The site on this tetratricopeptide TPR_1 repeat-containing protein from Nostocales poses a problem of mixed chemistry. Its largely helical surface sets nonpolar side chains among acids, bases and amides, so an antibody must cover the greasy parts without leaving buried polar groups unpartnered.

Target sequence: MHQLAGIYANKGEVDEAIALFNQSLEITERIGNVQGKAGTLHCLGYIYANKGEVNQAIALYNQSLEITQCIGDVRTQAMTLRRLGDLAEQQGEYTKAISYLQPALEILQRLQSPDAESVRASLDRVMGNS

Starting antibody Fv: VH: QVQLQESGPGLVKPSETLSLTCTVSGFSVKSYFVHWVRQAPGKGLEWLGVIFDDGSTYYNTPFTSRLTISVDTSKNQFSLKLSSVTAADTAVYYCARNDFGEGLHWGQGTLVTVSS VL: EIVLTQSPDFQSVTPKEKVTITCRASQSVIFSLHWYQQKPDQSPKLLIKHADELESGIPSRFSGSGSGTDFTLTINSLEAEDAATYYCQQSSGSPRTFGQGTKLEIK

Co-folded model of the target and the binder:
């Protein structure tokens, strides 16, 4: 379900992607898969952010963080922190962006994730503007 | 409107098991995460644990051997059991709903006194 | 575990004053810091979520700020009904933890 919804979002069919992720969210709630729920909430946050619905995106990202911070899903946590940092930068809130991006970078570096380099670049850019 | 109501015996003897229920109205017990928190008289708040909608539980470290949090979906109830209680377990016990990272919305609380 | 230290423990305040309460975390909680108000014989009530988001139905005289380790709850133009104990709470780690509380009383 997540992979199919991601494919639709990449092709610019945003409404179909939202419908597929909401369906996935309902399934994860019905079968009690809280880690899957966290991933779905993260993906919905990203989609709403790309639609320019910043407040809804933040709410969905924070719902995902509540889960990942408790269950120890540090990879999803780092990606969600990265997205919150990107939103804060977009809103001109550079200090807030740094506060999200620094811990995201630390987690991704510990995981040896290739995403760490893109987060480092974002953090350097934001620090240059603050 | 979502409401949470704690209930259980007000008095429990030392070494016995404290058993509480949290009755939920206004939403399905599968819709939110439920936390338990307690407050000793005149003291601050102490987080006990959480149950997620997949039934998994995470407990505060001092309580891992004594605490059980559970859900009974047929009764729309959450339960807390704390074994081997002492006077230090005297407190107001709260259940609280978490809207996926939006902070806690608390029940009324119920006082449990541990005394001979 | 993440320790939250509030300051002050107690403050005697006059109506209409601006009141500031601080919460310091022993390690970064980013923005996962929430504020609650508790009046005598009542359960806590959520005021501020995620450091600076005012909960629906809470008067606009309440505001929150901060990130990382240093957070502030501000009450602009205190009202008599604001006499209560205030707690910060973090949701960045397990276990969740609370500050020790700050009691506000009217002079």

Every structure and binding effect described here is predicted by computation rather than measured. Binder residues are marked HC (heavy chain) or LC (light chain) and numbered sequentially along each chain. Each trial modifies the current lead, the best design so far, and is compared with it.

## Trial 1: HC 52

Problem: What does HC F52V, a smaller nonpolar side chain in CDR-H2, do to the starting design?

Solution: The variant scores far above the start and becomes the current lead. The start has no reliable placement on the target, whereas this design docks with HC Val52 grazing target Val34, Cys70 and Ile71. Such light contact suggests that the gain comes from removing an obstructing ring.

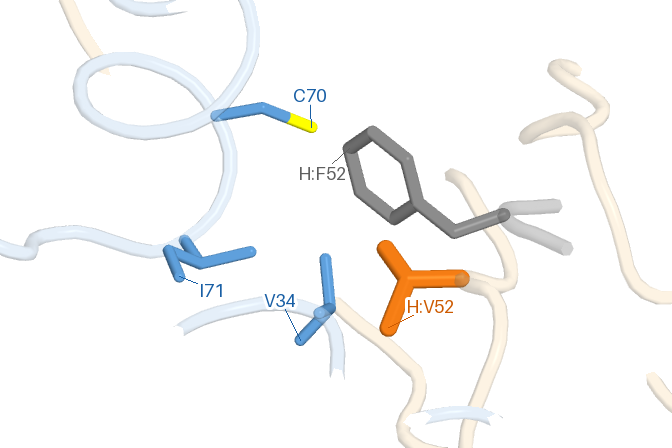
HC F52V is shown with the old side chain in gray, the new one in orange, and target Val34, Cys70 and Ile71 in blue. The close-ups each come from a single predicted structure, whose polar contacts are dashed; some don't hold up in repeat predictions, and the text doesn't count them.

## Trial 2: LC 31

Problem: How does LC F31N, trading a ring for an amide in CDR-L1, compare?

Solution: It ranks lower and is set aside. LC Phe31 rests against target Lys96, Ser99 and Tyr100. Asparagine keeps only the Tyr100 packing, while adding hydrogen bonds to Asn62 and Tyr100. Elsewhere, LC Ser67 loses its hydrogen bond to target Ser99, and target Glu66 loses a hydrogen bond from LC Ser91 and a salt bridge with LC Arg96. These losses may outweigh the new bonds.

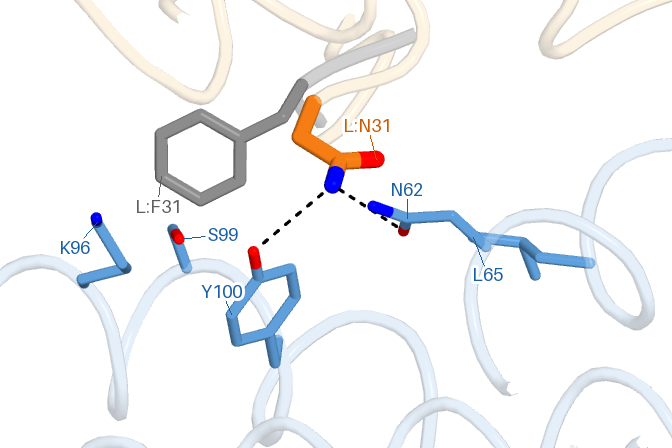
LC F31N appears beside target Asn62, Lys96, Ser99 and Tyr100.

## Trial 3: HC 54, LC 31 and 92

Problem: What follows from combining HC D54G in CDR-H2, LC F31D in CDR-L1 and LC S92Y in CDR-L3?

Solution: The combination is predicted to impair binding greatly and is dropped. In the current lead, HC Asp54 lies against target Val34, LC Phe31 covers the Tyr100 patch, and LC Ser92 brushes Gln69 and Gln77. The variant cannot be placed reliably. Replacing a packed ring with a charge may be costly, but that change is not isolated here.

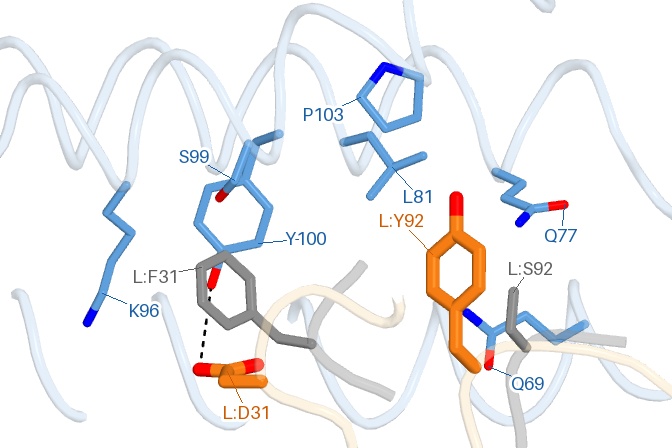
LC F31D and LC S92Y are drawn with target Gln69, Gln77, Lys96 and Tyr100.

## Trial 4: LC 92

Problem: Does LC S92H, which puts an imidazole in CDR-L3, alter the ranking?

Solution: It scores about level with the current lead, which stays. Like serine, histidine only skims target Gln69 and Gln77. HC Asp54 gains contact with target Gly32, while HC Val50 leaves Cys70 and the hydrogen bonds from LC Ser67 to Ser99 and LC Ser91 to Glu66 disappear. Those contacts seem dispensable here.

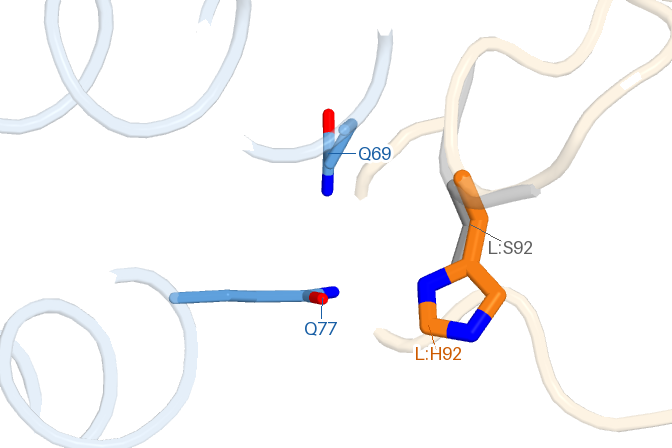
LC S92H sits near target Gln69 and Gln77.

## Trial 5: HC 100, LC 30 and 92

Problem: How does the design respond to HC F100R in CDR-H3, LC I30E in CDR-L1 and LC S92F?

Solution: It ranks far lower, and none of the changes is kept. HC Phe100 ordinarily packs against target Lys37, Gln63 and Ile67, and LC Ile30 against Leu81, Tyr100 and Pro103, while LC Ser92 is peripheral. No dependable docking remains. Charging two nonpolar contacts is a plausible cause, since burying a charge strips away its water, but the individual effects are unknown.

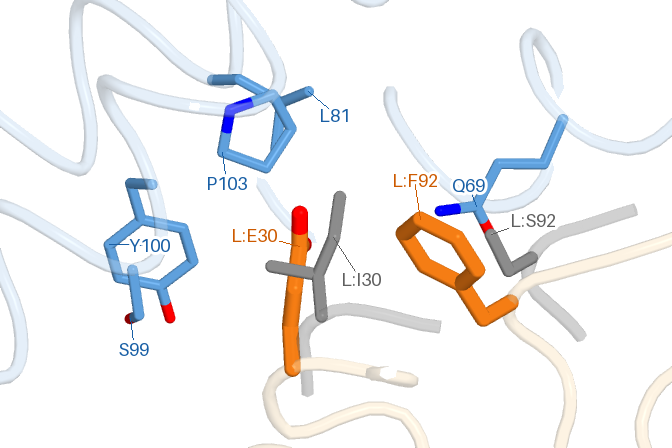
LC I30E and LC S92F are shown with target Gln69, Leu81, Tyr100 and Pro103.

## Trial 6: HC 33, LC 32 and 91

Problem: What is the effect of HC F33Q in CDR-H1, LC S32M in CDR-L1 and LC S91T in CDR-L3?

Solution: The set is computed to be strongly unfavorable and is discarded. In the current lead, HC Phe33 covers target Val34, Ile67 and Cys70, while LC Ser32 and LC Ser91 hydrogen-bond to Gln69 and Glu66, respectively. The variant has no clear binding orientation. Lost aromatic packing or crowding at either serine site could be responsible.

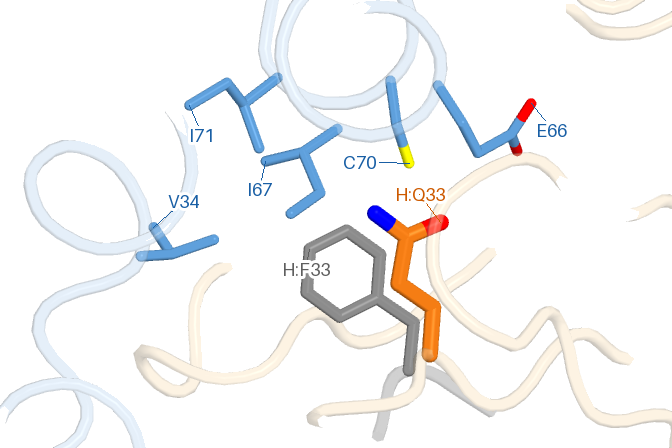
HC F33Q is laid onto the earlier design's pose beside target Val34, Ile67 and Cys70.

## Trial 7: LC 91

Problem: What happens when LC S91D exchanges a hydroxyl for a carboxylate?

Solution: The design scores far below the current lead, so serine stays. LC Ser91 hydrogen-bonds to target Glu66. An ionized aspartate cannot donate that bond and would face a like charge, which probably explains why no convincing complex emerges.

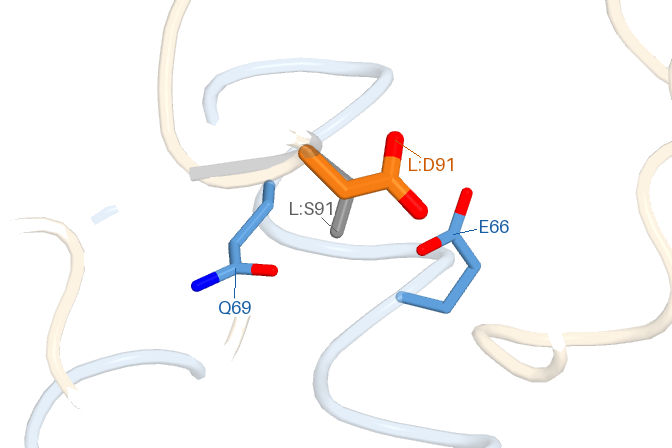
LC S91D is overlaid on the earlier pose with target Glu66 and Gln69.

## Trial 8: HC 50

Problem: How does HC V50E, placing an acid in CDR-H2, fare?

Solution: It underperforms severely in silico and is not retained. HC Val50 rests on target Cys70, and with glutamate the docking becomes uncertain. A longer, charged side chain likely fits poorly against this nonpolar spot.

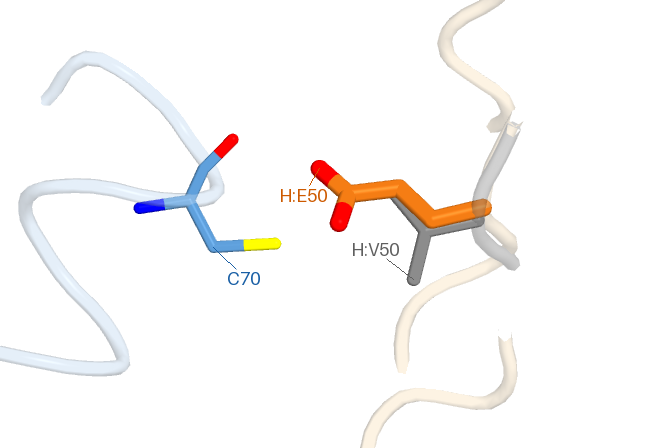
HC V50E is superimposed on the earlier pose near target Cys70.

## Trial 9: LC 92

Problem: What does LC S92F do on its own?

Solution: It ranks lower, leaving the current lead in place. Phenylalanine meets target Gln69 and Gln77 as faintly as serine does. Meanwhile HC Val50 loses contact with target Cys70, and LC Ser67 its hydrogen bond to Ser99. The ring apparently adds bulk without useful packing.

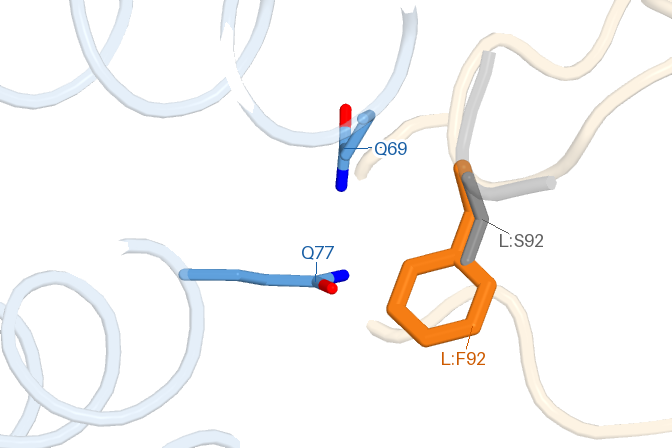
LC S92F is drawn beside target Gln69 and Gln77.

## Trial 10: LC 92

Problem: Where does LC S92Y, with its hydroxyl-bearing ring, rank?

Solution: It scores below the current lead, and serine is kept. Tyrosine hardly reaches target Gln69 and Gln77, and the same HC Val50 and LC Ser67 contacts vanish. Histidine loses these too without a penalty, so the contacts alone do not explain the result. Larger, greasier rings may suit this polar edge less well.

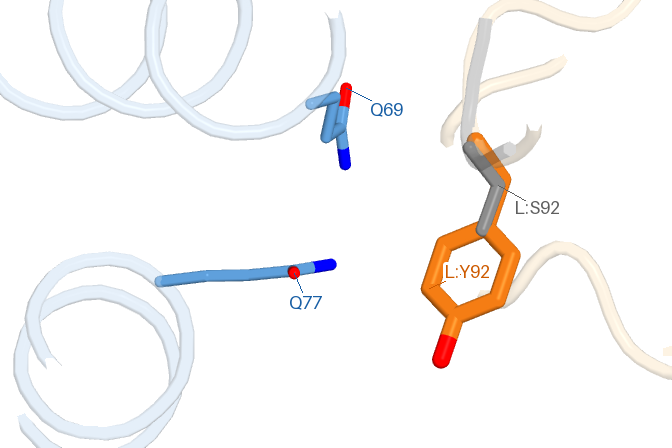
LC S92Y appears with target Gln69 and Gln77.

## Trial 11: HC 101

Problem: What comes of adding a small side chain to CDR-H3 with HC G101S?

Solution: The change is predicted to impair binding sharply and is rejected. HC Gly101 lightly touches target Asn62 and Glu66, whereas serine holds no consistent contact. HC Ser31 also loses a backbone hydrogen bond to target Lys37. The loop may need a backbone shape or close fit that glycine allows.

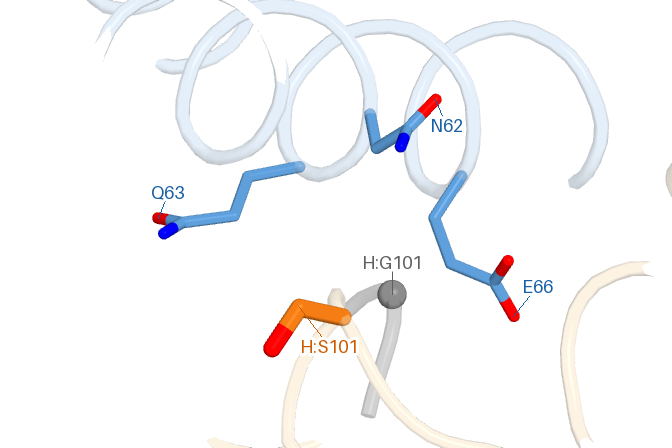
HC G101S is shown near target Asn62, Gln63 and Glu66.

## Trial 12: LC 31

Problem: How does a positive charge, introduced by LC F31K, affect the design?

Solution: The variant ranks far lower, so phenylalanine remains. The ring's packing against target Lys96, Ser99 and Tyr100 gives way to an unresolved binding mode. Lysine lacks a flat face and may be repelled by Lys96.

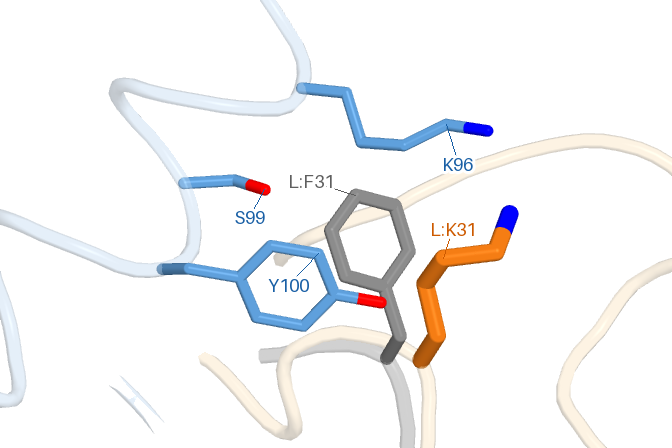
LC F31K is drawn with target Lys96, Ser99 and Tyr100.

## Trial 13: HC 58, LC 30 and 92

Problem: What results from HC Y58L in CDR-H2 together with LC I30Q and LC S92E?

Solution: This set underperforms by a wide margin in silico and is dropped. It replaces HC Tyr58 on target Ile71, LC Ile30 on Leu81, Tyr100 and Pro103, and the peripheral LC Ser92, leaving no trustworthy placement. As in trial 5, polarity at LC 30 is a suspect, though neither trial tests it alone.

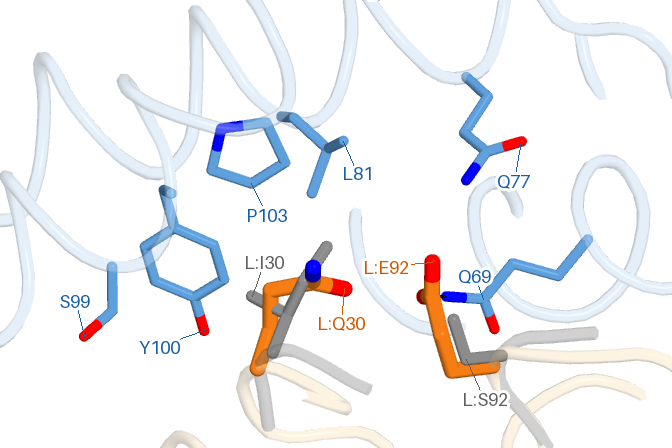
LC I30Q and LC S92E appear with target Gln69, Gln77, Leu81, Tyr100 and Pro103.

## Trial 14: HC 30 and 104, LC 31

Problem: How do HC K30D in CDR-H1, HC L104I in CDR-H3 and LC F31N perform together?

Solution: They are predicted to improve binding, and all three enter the current lead. HC Asp30, like the lysine before it, grazes target Glu29 and Arg30, and neither residue at HC 104 holds a target contact. LC Asn31 again trades broader packing for hydrogen bonds to target Asn62 and Tyr100, while still lying against Tyr100.

Elsewhere, HC Phe100 gains packing against target Glu66, and LC Glu53 a hydrogen bond to Asn62. HC Ser31 loses its backbone bond to target Lys37, HC Val50 its packing with Cys70, and HC Asn98 its packing with Glu66. Because LC F31N alone ranks lower, the gain presumably depends on one or both HC changes, perhaps in concert with it.

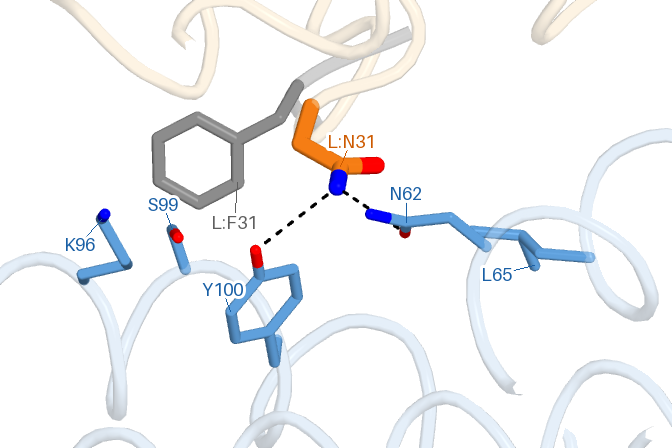
LC F31N is shown among target Asn62, Leu65, Lys96, Ser99 and Tyr100.

## Trial 15: HC 54

Problem: What does reversing a CDR-H2 charge with HC D54R do?

Solution: It is computed to be unfavorable, and aspartate stays. HC Asp54 lies against target Val34. Arginine instead packs against Ile31 and Gly32 and hydrogen-bonds to the target backbone at Arg30 and Ile31. These contacts may not repay the cost of leaving Val34 and immobilizing a long side chain near another positive charge.

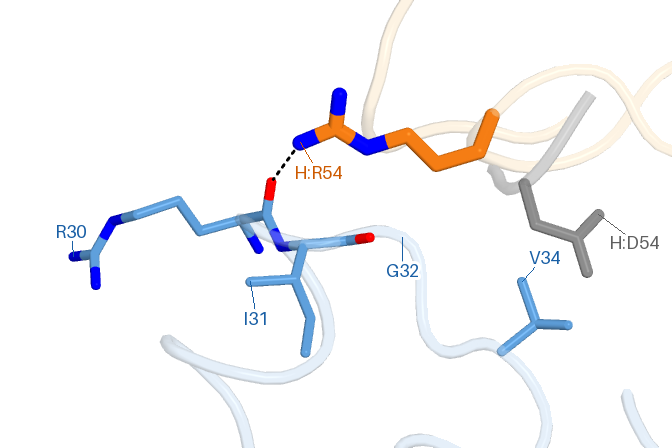
HC D54R is drawn beside target Arg30, Ile31, Gly32 and Val34.

## Trial 16: HC 30, LC 30 and 32

Problem: Where do HC D30S, LC I30Y and LC S32M jointly place the design?

Solution: It scores far below the current lead and is set aside. HC Ser30 still brushes target Glu29 but no longer Arg30, and LC Tyr30 covers the same residues as isoleucine. LC Met32 replaces a hydrogen bond to target Gln69 with packing against Leu65 and Glu66. LC Ser67 gains contact with target Lys96, but HC Asp54 leaves Val34 and HC Asn98 loses a hydrogen bond to Glu66. Disrupted polar pairing may matter, although no single change can be blamed.

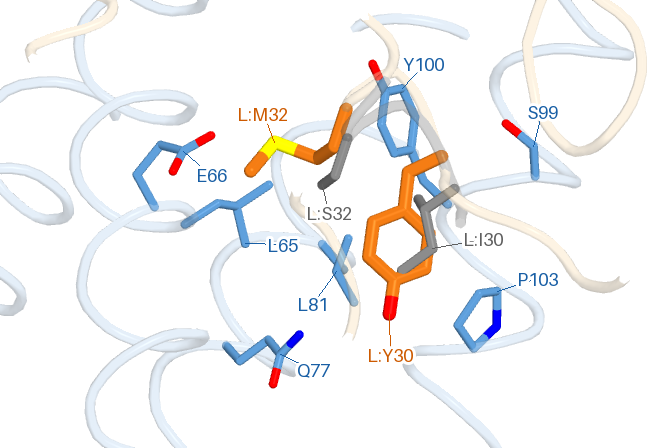
LC I30Y and LC S32M appear with target Leu65, Glu66, Leu81, Tyr100 and Pro103.

## Trial 17: HC 29

Problem: What is the effect of HC V29F, a larger nonpolar residue in CDR-H1?

Solution: It outperforms the current lead in silico and is carried forward. Neither valine nor phenylalanine holds a contact with the target, so the interface offers no direct explanation. The ring may support the loop from within the antibody.

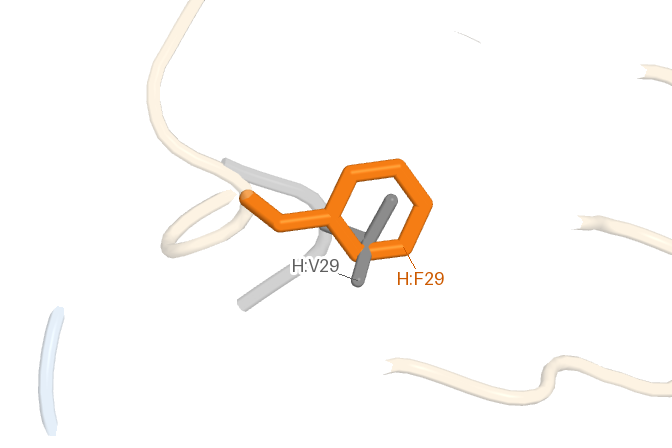
HC V29F is shown with no target residue close enough to draw.

## What the target favors

The best design overall carries HC V29F, K30D, F52V and L104I with LC F31N. It ranks far higher than the start, and its interface is predicted with confidence.

Final sequence: VH: QVQLQESGPGLVKPSETLSLTCTVSGFSFDSYFVHWVRQAPGKGLEWLGVIVDDGSTYYNTPFTSRLTISVDTSKNQFSLKLSSVTAADTAVYYCARNDFGEGIHWGQGTLVTVSS VL: EIVLTQSPDFQSVTPKEKVTITCRASQSVINSLHWYQQKPDQSPKLLIKHADELESGIPSRFSGSGSGTDFTLTINSLEAEDAATYYCQQSSGSPRTFGQGTKLEIK

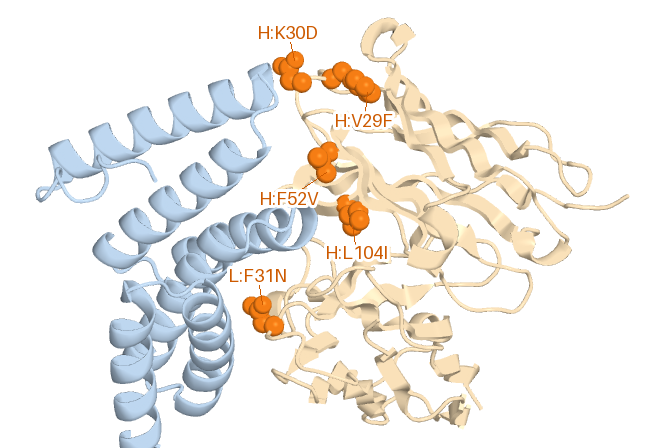
The whole final complex shows the target in pale blue and the binder in pale orange, with side chains that differ from the start as orange spheres.

The predictions favor aromatic or aliphatic cover for the target's nonpolar patches. HC Phe33 lies on Val34, Ile67 and Cys70, HC Tyr58 on Cys70 and Ile71, HC Phe100 on Gln63, Glu66 and Ile67, and LC Ile30 on Leu81, Tyr100 and Pro103. HC Asp54 and LC Arg96 add packing against target Val34 and Cys70, respectively.

Around these patches, the modelled interface uses compact polar partners. HC Asp53 and LC Asp52 form salt bridges with target Lys37 and Lys96, respectively. Hydrogen bonds join HC Ser31 to target Lys37, LC Ser32 to Gln69, LC His50 to Glu66, and LC Asn31 to Asn62 and Tyr100, though that asparagine is favored only alongside its accompanying HC changes.

The predictions also favor valine over phenylalanine at HC 52, the reverse at HC 29, glycine at HC 101, and serine or histidine at LC 92. They argue against an acid at HC 50 or LC 91, lysine at LC 31, arginine at HC 54, and phenylalanine or tyrosine at LC 92.